# Nanobody substitutions against a CBS domain-containing protein from Bacillota

## Target and starting design

A single glutamate is the most distinctive feature of this target site. It sits on a helix otherwise lined with alanine and valine, offering a negative charge in a largely greasy surface. Around it lie short strands and loops that add a proline, a cysteine and several arginines. The target is a CBS domain-containing protein from Bacillota, and the binder is a nanobody. All structures and binding outcomes below are computed, not measured, so whether any design really binds is unknown.

Target sequence: MPPVRKVLDLTLPLEACPAVRAEDTLQEAVAVLRAGTGRGQTALLVVDEAGQPVGILTLELVLHAFEPDFVETSTWKLPVFWSTFFDDKCREQVRRKVRDVMQPLETVAALEARDPLPKALHAMASSGLPLLPVVRDGRVIGVLRINELIEAIGKAIG

Starting nanobody: QVQLAETGGGLVQPGGARTLSCAASESVSSIFGTGWYRQAPGKPRELVAEIFRLGNTYYGDSLKGRFTISRDNAANTVNLQMNNLAPEDTALYYCNAIDFRDGDEYDYWGQGTQVTVSS

In silico complex, binder last:
Amino acid sequence: MPPVRKVLDLTLPLEACPAVRAEDTLQEAVAVLRAGTGRGQTALLVVDEAGQPVGILTLELVLHAFEPDFVETSTWKLPVFWSTFFDDKCREQVRRKVRDVMQPLETVAALEARDPLPKALHAMASSGLPLLPVVRDGRVIGVLRINELIEAIGKAIG
Amino acid sequence: QVQLAETGGGLVQPGGARTLSCAASESVSSIFGTGWYRQAPGKPRELVAEIFRLGNTYYGDSLKGRFTISRDNAANTVNLQMNNLAPEDTALYYCNAIDFRDGDEYDYWGQGTQVTVSS
Repeated sequence: MPPVRKVLDLTLPLEACPAVRAEDTLQEAVAVLRAGTGRGQTALLVVDEAGQPVGILTLELVLHAFEPDFVETSTWKLPVFWSTFFDDKCREQVRRKVRDVMQPLETVAALEARDPLPKALHAMASSGLPLLPVVRDGRVIGVLRINELIEAIGKAIG
Repeated sequence: QVQLAETGGGLVQPGGARTLSCAASESVSSIFGTGWYRQAPGKPRELVAEIFRLGNTYYGDSLKGRFTISRDNAANTVNLQMNNLAPEDTALYYCNAIDFRDGDEYDYWGQGTQVTVSS
């Protein structure tokens, strides 16, 4: 097999990317994320009504949306207080839109399809994101996931 | 309220193929999630496959590569193509739909269709 040399070689095409709409609720996005957790899925591509990529929704971003408001205070030490607030927080958050929680795509450094893999490794490590958009001729053609990079590294080191 | 009706079950020889079809009372393209589960005698119900509104698909771990879920918007069905069937695939197969309204989750189930693979 020829060695993997370019970002395109590991790119998951758009139609294969797990996705949600920017106007979907957080409850809907969680349902899709839960369906994929046993399969190494830690993020979703976010698309607009036209199907164009507009963001990335990670497990970390979802968890932060459910974080109690008073974690930065000392009142969280009251056990009965915690159970009530967590239930109330979840009820509030399930109706939020994905667009209000996601990492907007314009804030994410995109990879070029012909970029060498070491550049992709640096970009992914620097961003902390589990996937990055891949572009060709100014258009998003897919994503590169951390899973595929790790697999390629594993094959290289034996 | 979503109503689901399964068809396509029956007796099949080992190594054979079969397509199950689930007709829905609402547009399958507007339902948030649709899927297939199965239950063999004495075993818990398990996920076979599911497909979400945007086309994301997920499969049960032991079924990888043999089964394919798809949505047919023109026929308004969600279909399960099953290939290389084995006696272990004998089960009652259920269609399921998940939808959300005002923060509440709603689950809908069909009556099930039996698939029996001869031993």

Residues are numbered sequentially along each chain, not by an antibody scheme. The glutamate is target Glu28. In the starting design, binder Phe32 and Phe100 lie against it, and binder Arg53 forms salt bridges with it and with target Asp24. Binder Phe52, Leu54 and Tyr58, all in CDR2, cover nonpolar surface nearby. Each variant below is compared with the running best, which at first is the starting design.

## Gly33 to Ile

The first substitution places isoleucine at Gly33 in CDR1. It is predicted to strengthen binding, and it becomes the running best. Gly33 has no steady contact with the target, whereas Ile33 lightly meets target Ala31. Binder Phe52 also gains contact with Ala31. In exchange, Asn56 loses a hydrogen bond to the backbone of target Ala19, and Tyr58 loses its packing against Val32 and Gln41. The added nonpolar surface probably helps beside the alanine, though the contacts are a mixed account.

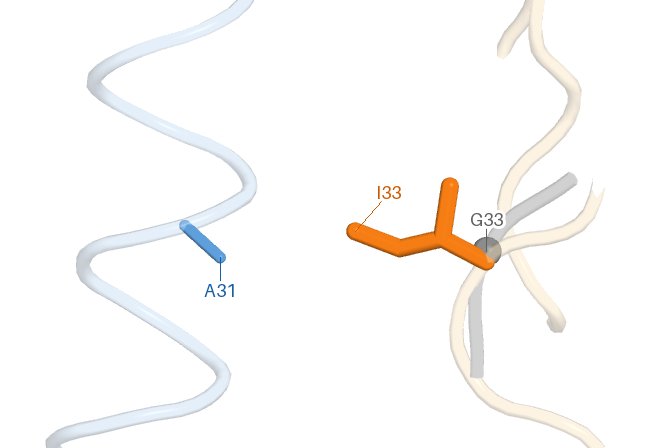
Close-up of Gly33 to Ile with target Ala31, showing the old side chain in gray, the new one in orange and the target residue in blue. In every panel, a dashed line is a polar contact in that particular model; some don't hold up in repeat predictions, and the text doesn't count them.

## Leu54 to Asp

This variant replaces Leu54, in CDR2, with aspartate. Predicted affinity falls sharply, and the running best stays as it was. Leu54 rests against target Ala19, Val20 and Arg21. No reliable placement emerges for Asp54, so its new contacts cannot be read. A likely reason is that a charged side chain is a poor partner for the nonpolar alanine and valine, and any attraction to Arg21 does not make up for it.

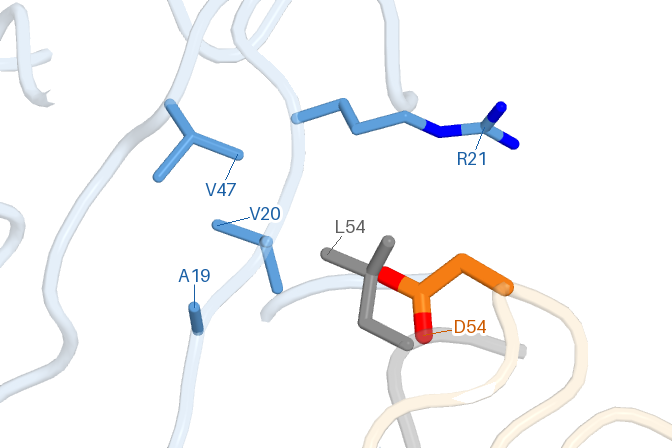
Close-up of Leu54 to Asp with target Ala19, Val20, Arg21 and Val47.

## Tyr58 to Leu with Asp104 to His

Two substitutions are made together, one in CDR2 and one in CDR3. The pair is predicted to be very harmful and is not carried forward. Tyr58 lies along target Ala35, Gly36 and Arg39 and hydrogen-bonds to Gln41; Asp104 only grazes Gln27. The model places neither new residue with confidence. Leucine cannot supply tyrosine's side-chain hydrogen bond, which may matter here, but the result cannot be assigned to either substitution alone.

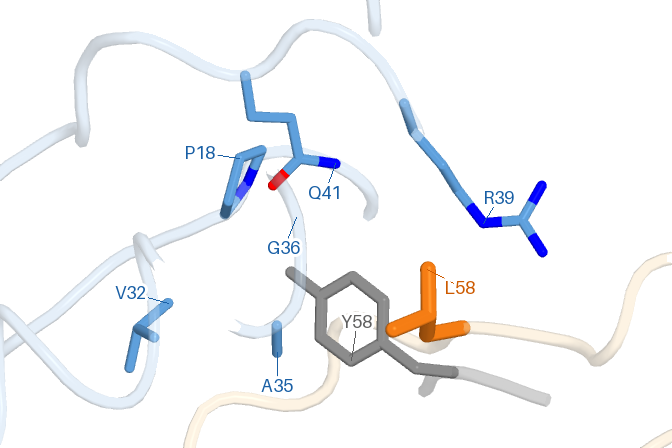
Close-up of Tyr58 to Leu with target Pro18, Val32, Ala35, Gly36, Arg39 and Gln41.

## Phe32 to Tyr with Phe100 to Ser

This variant changes a CDR1 phenylalanine to tyrosine and a CDR3 phenylalanine to serine. It is predicted to bind much more weakly, so the running best is kept. Phe32 covers target Glu28 and Val32, while Phe100 covers Gln27, Glu28 and Ala31. The positions of both replacements are uncertain. Serine is small and polar, so the loss of nonpolar surface is a plausible cause, but the two effects are not separated.

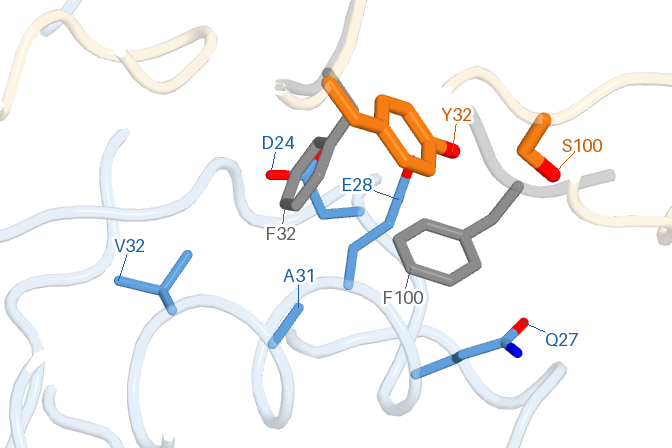
Close-up of Phe32 to Tyr and Phe100 to Ser, laid onto the earlier design's pose, with target Asp24, Gln27, Glu28, Ala31 and Val32.

## Asp102 to Phe

Here the acidic Asp102, in CDR3, becomes phenylalanine. Predicted binding is greatly reduced, and the substitution is dropped. The backbone of Asp102 hydrogen-bonds to target Arg95; for Phe102 the model offers no dependable arrangement. Since the recorded bond comes from the backbone, the side chain's role is indirect. Losing a negative charge near a positively charged arginine may contribute.

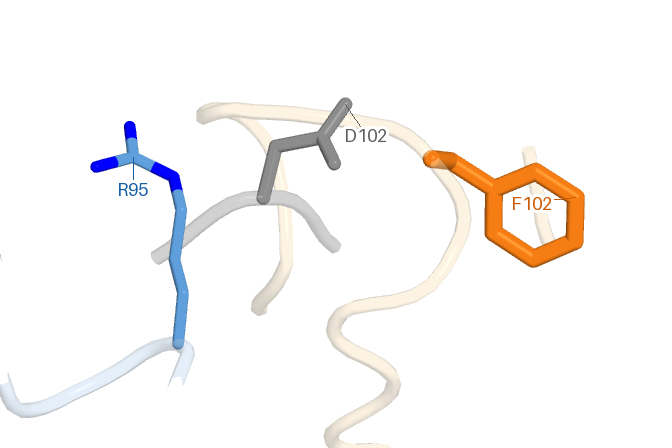
Close-up of Asp102 to Phe, laid onto the earlier design's pose, with target Arg95.

## Asn56 to Phe

Asn56, in CDR2, is replaced by phenylalanine. Predicted affinity rises, and this variant becomes the running best. Asn56 touches only target Pro18, whereas Phe56 spreads across Cys17, Pro18, Ala19 and Val32. There are costs: Phe52 loses Ala31, Arg53 loses its salt bridge with Glu28, and Tyr58 loses its hydrogen bond to Gln41. The larger nonpolar contact plausibly outweighs them.

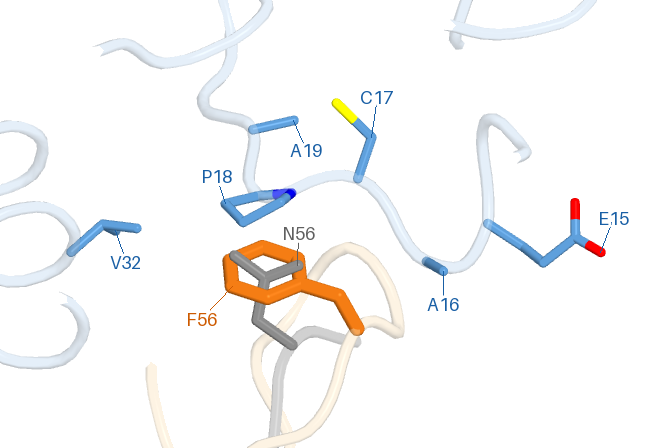
Close-up of Asn56 to Phe with target Glu15, Ala16, Cys17, Pro18, Ala19 and Val32.

## Phe56 to Leu

The same position now goes from phenylalanine to leucine. This is predicted to weaken binding severely, and Phe56 is retained. Leu56 keeps contact with target Pro18 but loses Cys17, Ala19 and Val32. Leucine is still nonpolar, so greasiness alone does not seem to be enough; its smaller, non-aromatic side chain probably covers too little of the site.

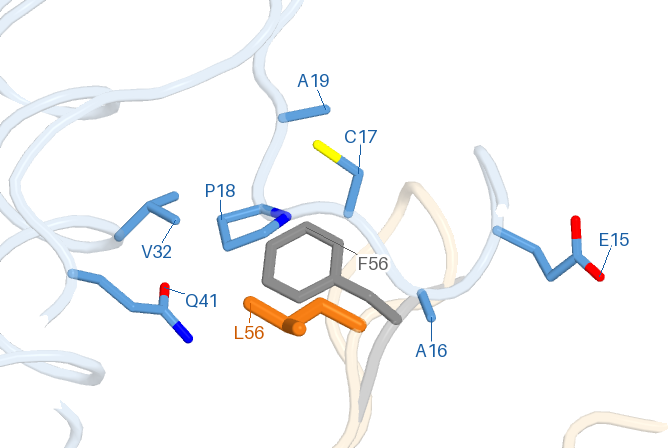
Close-up of Phe56 to Leu with target Glu15, Ala16, Cys17, Pro18, Ala19, Val32 and Gln41.

## Phe52 to Lys

Lysine replaces Phe52 in CDR2. The variant is predicted to be strongly harmful, and the running best is unchanged. Phe52 sits against target Val32 and Ala35, while the placement of Lys52 is unclear. A positive charge has nothing to pair with on valine or alanine, which likely explains much of the loss.

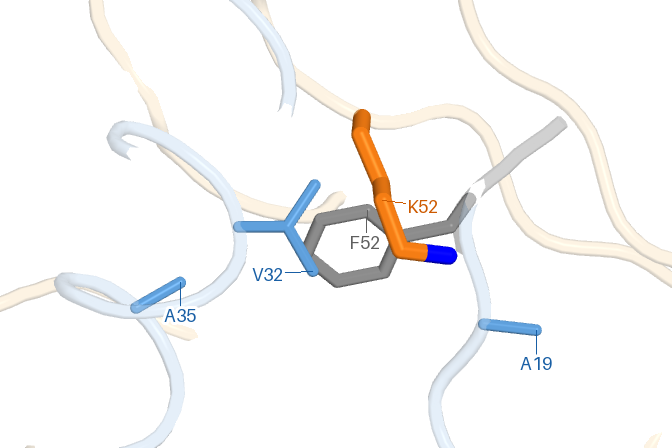
Close-up of Phe52 to Lys with target Ala19, Val32 and Ala35.

## Phe100 to Ser

The serine substitution at Phe100 returns, this time alone. It is again predicted to bind far more weakly, and it is not carried forward. Phe100 contacts target Gln27, Glu28 and Ala31, and Ser100 has no trustworthy position. Losing the large aromatic surface is the probable reason. This substitution is therefore enough to do serious predicted harm by itself, although the earlier pair was tested before Phe56 was in place, and the effect of Tyr32 remains unknown.

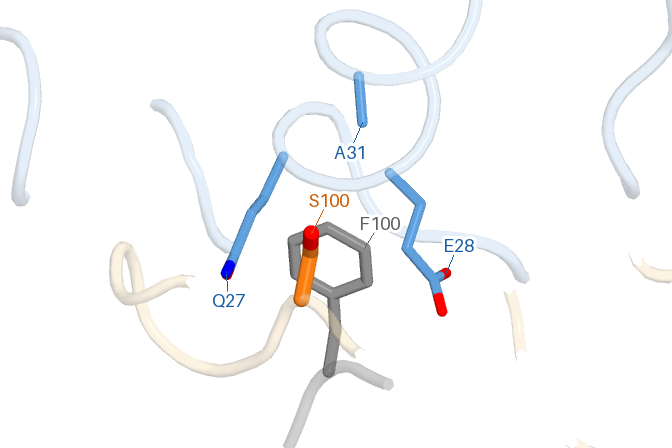
Close-up of Phe100 to Ser with target Gln27, Glu28 and Ala31.

## Asp102 to Glu

Asp102 is exchanged for the other acidic residue, glutamate. Predicted binding is essentially unchanged, and the running best keeps Asp102. The backbone hydrogen bond to target Arg95 is present before and after. Glutamate is longer but carries the same charge, which may be why it is tolerated where phenylalanine is not.

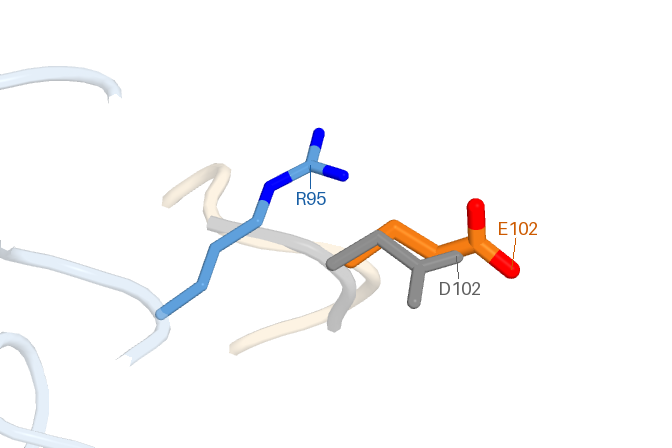
Close-up of Asp102 to Glu with target Arg95.

## Phe32 to Trp with Phe52 to Lys

This variant combines tryptophan at position 32 with lysine at position 52. It is predicted to be very damaging, and neither substitution is kept. Phe32 meets target Glu28 and Val32, and Phe52 meets Val32 and Ala35; the modelled contacts of both replacements are too uncertain to interpret. Lys52 alone had already brought a large predicted loss, plausibly through its charge, so this result says little about Trp32.

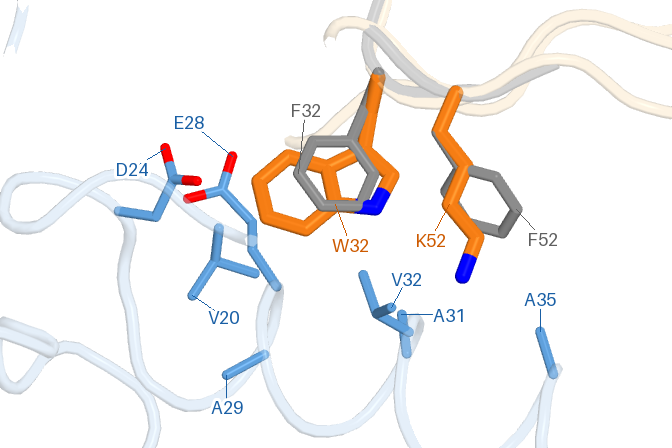
Close-up of Phe32 to Trp and Phe52 to Lys, laid onto the earlier design's pose, with target Val20, Asp24, Glu28, Ala29, Ala31, Val32 and Ala35.

## Tyr59 to Asp with Asp99 to Asn

One substitution adds an acid in CDR2, and the other removes one in CDR3. Together they are predicted to be helpful, and the variant becomes the running best. The backbone hydrogen bond from position 59 to target Arg39 persists, and position 99 has no steady target contact in either design. The contacts therefore do not explain the gain. An acid near Arg39 is a reasonable electrostatic match, but the contribution of each substitution is unresolved.

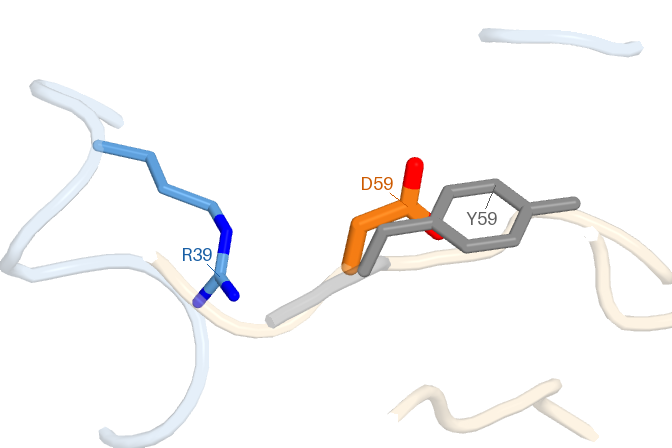
Close-up of Tyr59 to Asp with target Arg39.

## Gly55 to Tyr

Gly55, in CDR2, becomes tyrosine. The variant is predicted to bind more weakly, and glycine is kept. Both residues make only slight contact with target Glu15, so the contacts give no clear reason. The much bulkier side chain may simply be hard to accommodate.

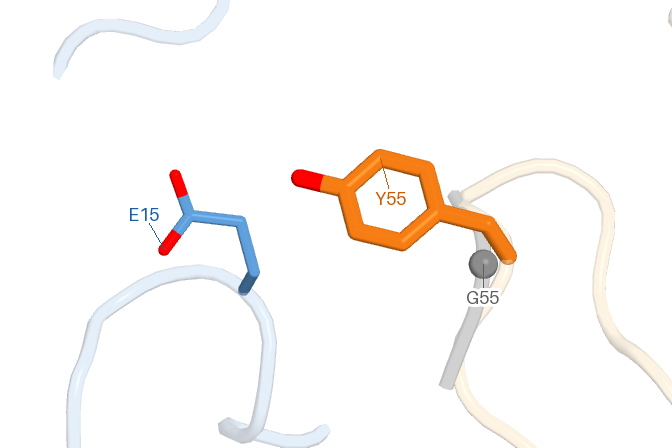
Close-up of Gly55 to Tyr with target Glu15.

## Phe52 to Tyr

Tyrosine takes the place of Phe52. Predicted affinity falls, though less dramatically than with lysine, and Phe52 stays. Tyr52 retains target Val32 but loses Ala35, while Tyr58 gains contact with Gln41. The added hydroxyl is probably unwelcome against such a nonpolar surface.

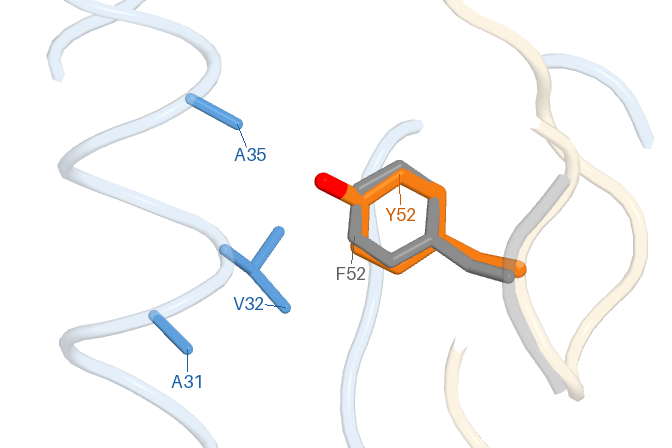
Close-up of Phe52 to Tyr with target Ala31, Val32 and Ala35.

## Phe56 to Trp with Asp59 to Asn

Phe56 becomes tryptophan while Asp59 becomes asparagine. The pair is predicted to reduce binding greatly, and the running best stands. Trp56 keeps only target Pro18, losing Cys17, Ala19 and Val32. Asn59 preserves the backbone hydrogen bond to Arg39, and binder Asp61 gains a salt bridge with that arginine. Tryptophan may be too large to settle as phenylalanine does, but the loss of Asp59's charge could also contribute.

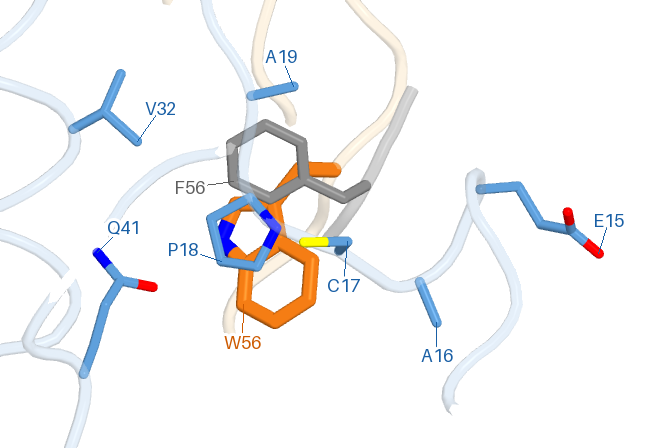
Close-up of Phe56 to Trp with target Glu15, Ala16, Cys17, Pro18, Ala19, Val32 and Gln41.

## Phe56 to Val

Valine is placed at position 56. Predicted binding is reduced, and the substitution is not adopted. Val56 reaches only target Pro18, although Tyr58 gains a hydrogen bond to Gln41. The small side chain probably leaves nonpolar surface uncovered. Leucine showed the same single contact but a larger predicted loss, in a slightly different background; the contacts do not explain that difference.

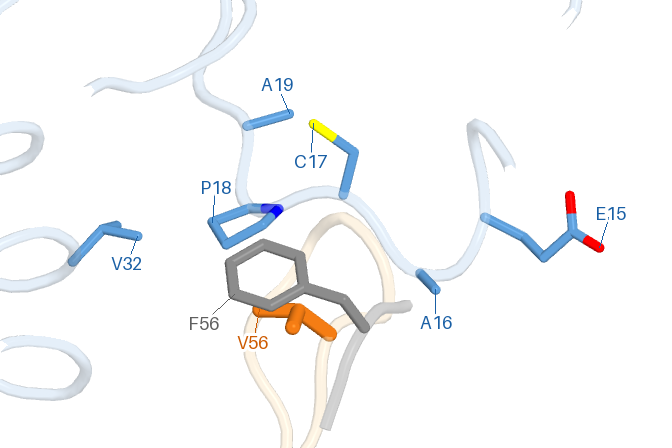
Close-up of Phe56 to Val with target Glu15, Ala16, Cys17, Pro18, Ala19 and Val32.

## Phe56 to Tyr

Tyrosine replaces Phe56, keeping the aromatic ring and adding a hydroxyl. The variant is predicted to bind far more weakly, and Phe56 is retained. Tyr56 touches target Ala16, Cys17 and Pro18 but loses Ala19 and Val32. Asp61 gains a salt bridge with Arg39, which does not rescue the prediction. The extra polarity is a likely handicap in this nonpolar spot.

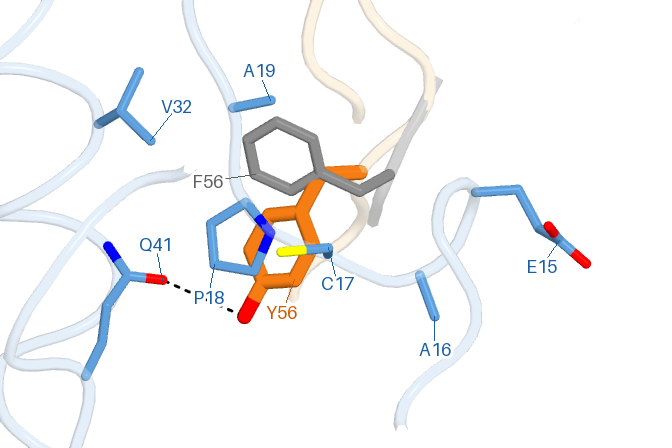
Close-up of Phe56 to Tyr with target Glu15, Ala16, Cys17, Pro18, Ala19, Val32 and Gln41.

## Final design

The overall best is the variant carrying Ile33, Phe56, Asp59 and Asn99. It is predicted to bind far more tightly than the starting design, with a confidently modelled interface.

Final nanobody: QVQLAETGGGLVQPGGARTLSCAASESVSSIFITGWYRQAPGKPRELVAEIFRLGFTYDGDSLKGRFTISRDNAANTVNLQMNNLAPEDTALYYCNAINFRDGDEYDYWGQGTQVTVSS

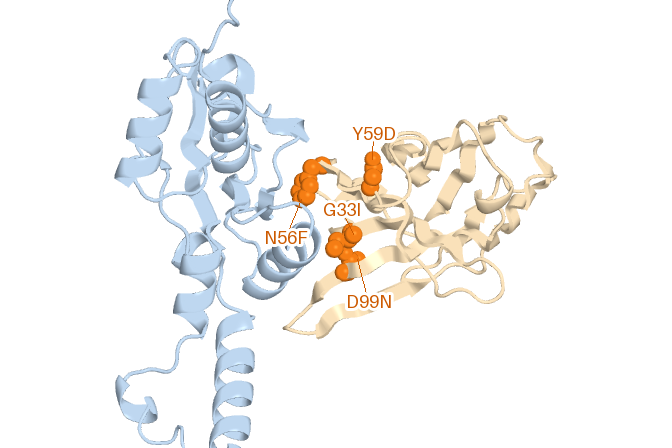
The whole final complex, with the target in pale blue, the binder in pale orange and the side chains that differ from the start as orange spheres.

## What this target wants from a binder

The predictions favor a nonpolar CDR2 surface flanked by aromatic residues from CDR1 and CDR3. Position 56 is the most thoroughly tested. Phenylalanine is preferred there, over target Cys17, Pro18, Ala19 and Val32. Asparagine, leucine, valine and tyrosine all fare worse, as does tryptophan, though that was tested only alongside Asn59.

Position 52 also favors phenylalanine, against target Val32 and Ala35; tyrosine costs some predicted affinity and lysine much more. Position 54 calls for a nonpolar side chain such as leucine, and aspartate there is best avoided. Position 100 needs a large aromatic side chain over Gln27, Glu28 and Ala31, not serine. Phe32 and Tyr58 make substantial contacts and are sensible to keep, but their replacements were tested only in combinations, so their individual importance is less certain.

Charge matters at the edges. Position 102, near target Arg95, accepts either acid but not phenylalanine. An acid at position 59, near Arg39, looks favorable, though its benefit was never separated from that of Asn99. Arg53 faces target Asp24, a sensible opposite-charge pairing that was not itself varied. Isoleucine at position 33 is predicted to help, while glycine at position 55 is preferred to tyrosine. Overall, the predictions favor filling the nonpolar center with well-fitting phenylalanines, keeping charge and added polarity out of it, and placing acids near the surrounding arginines.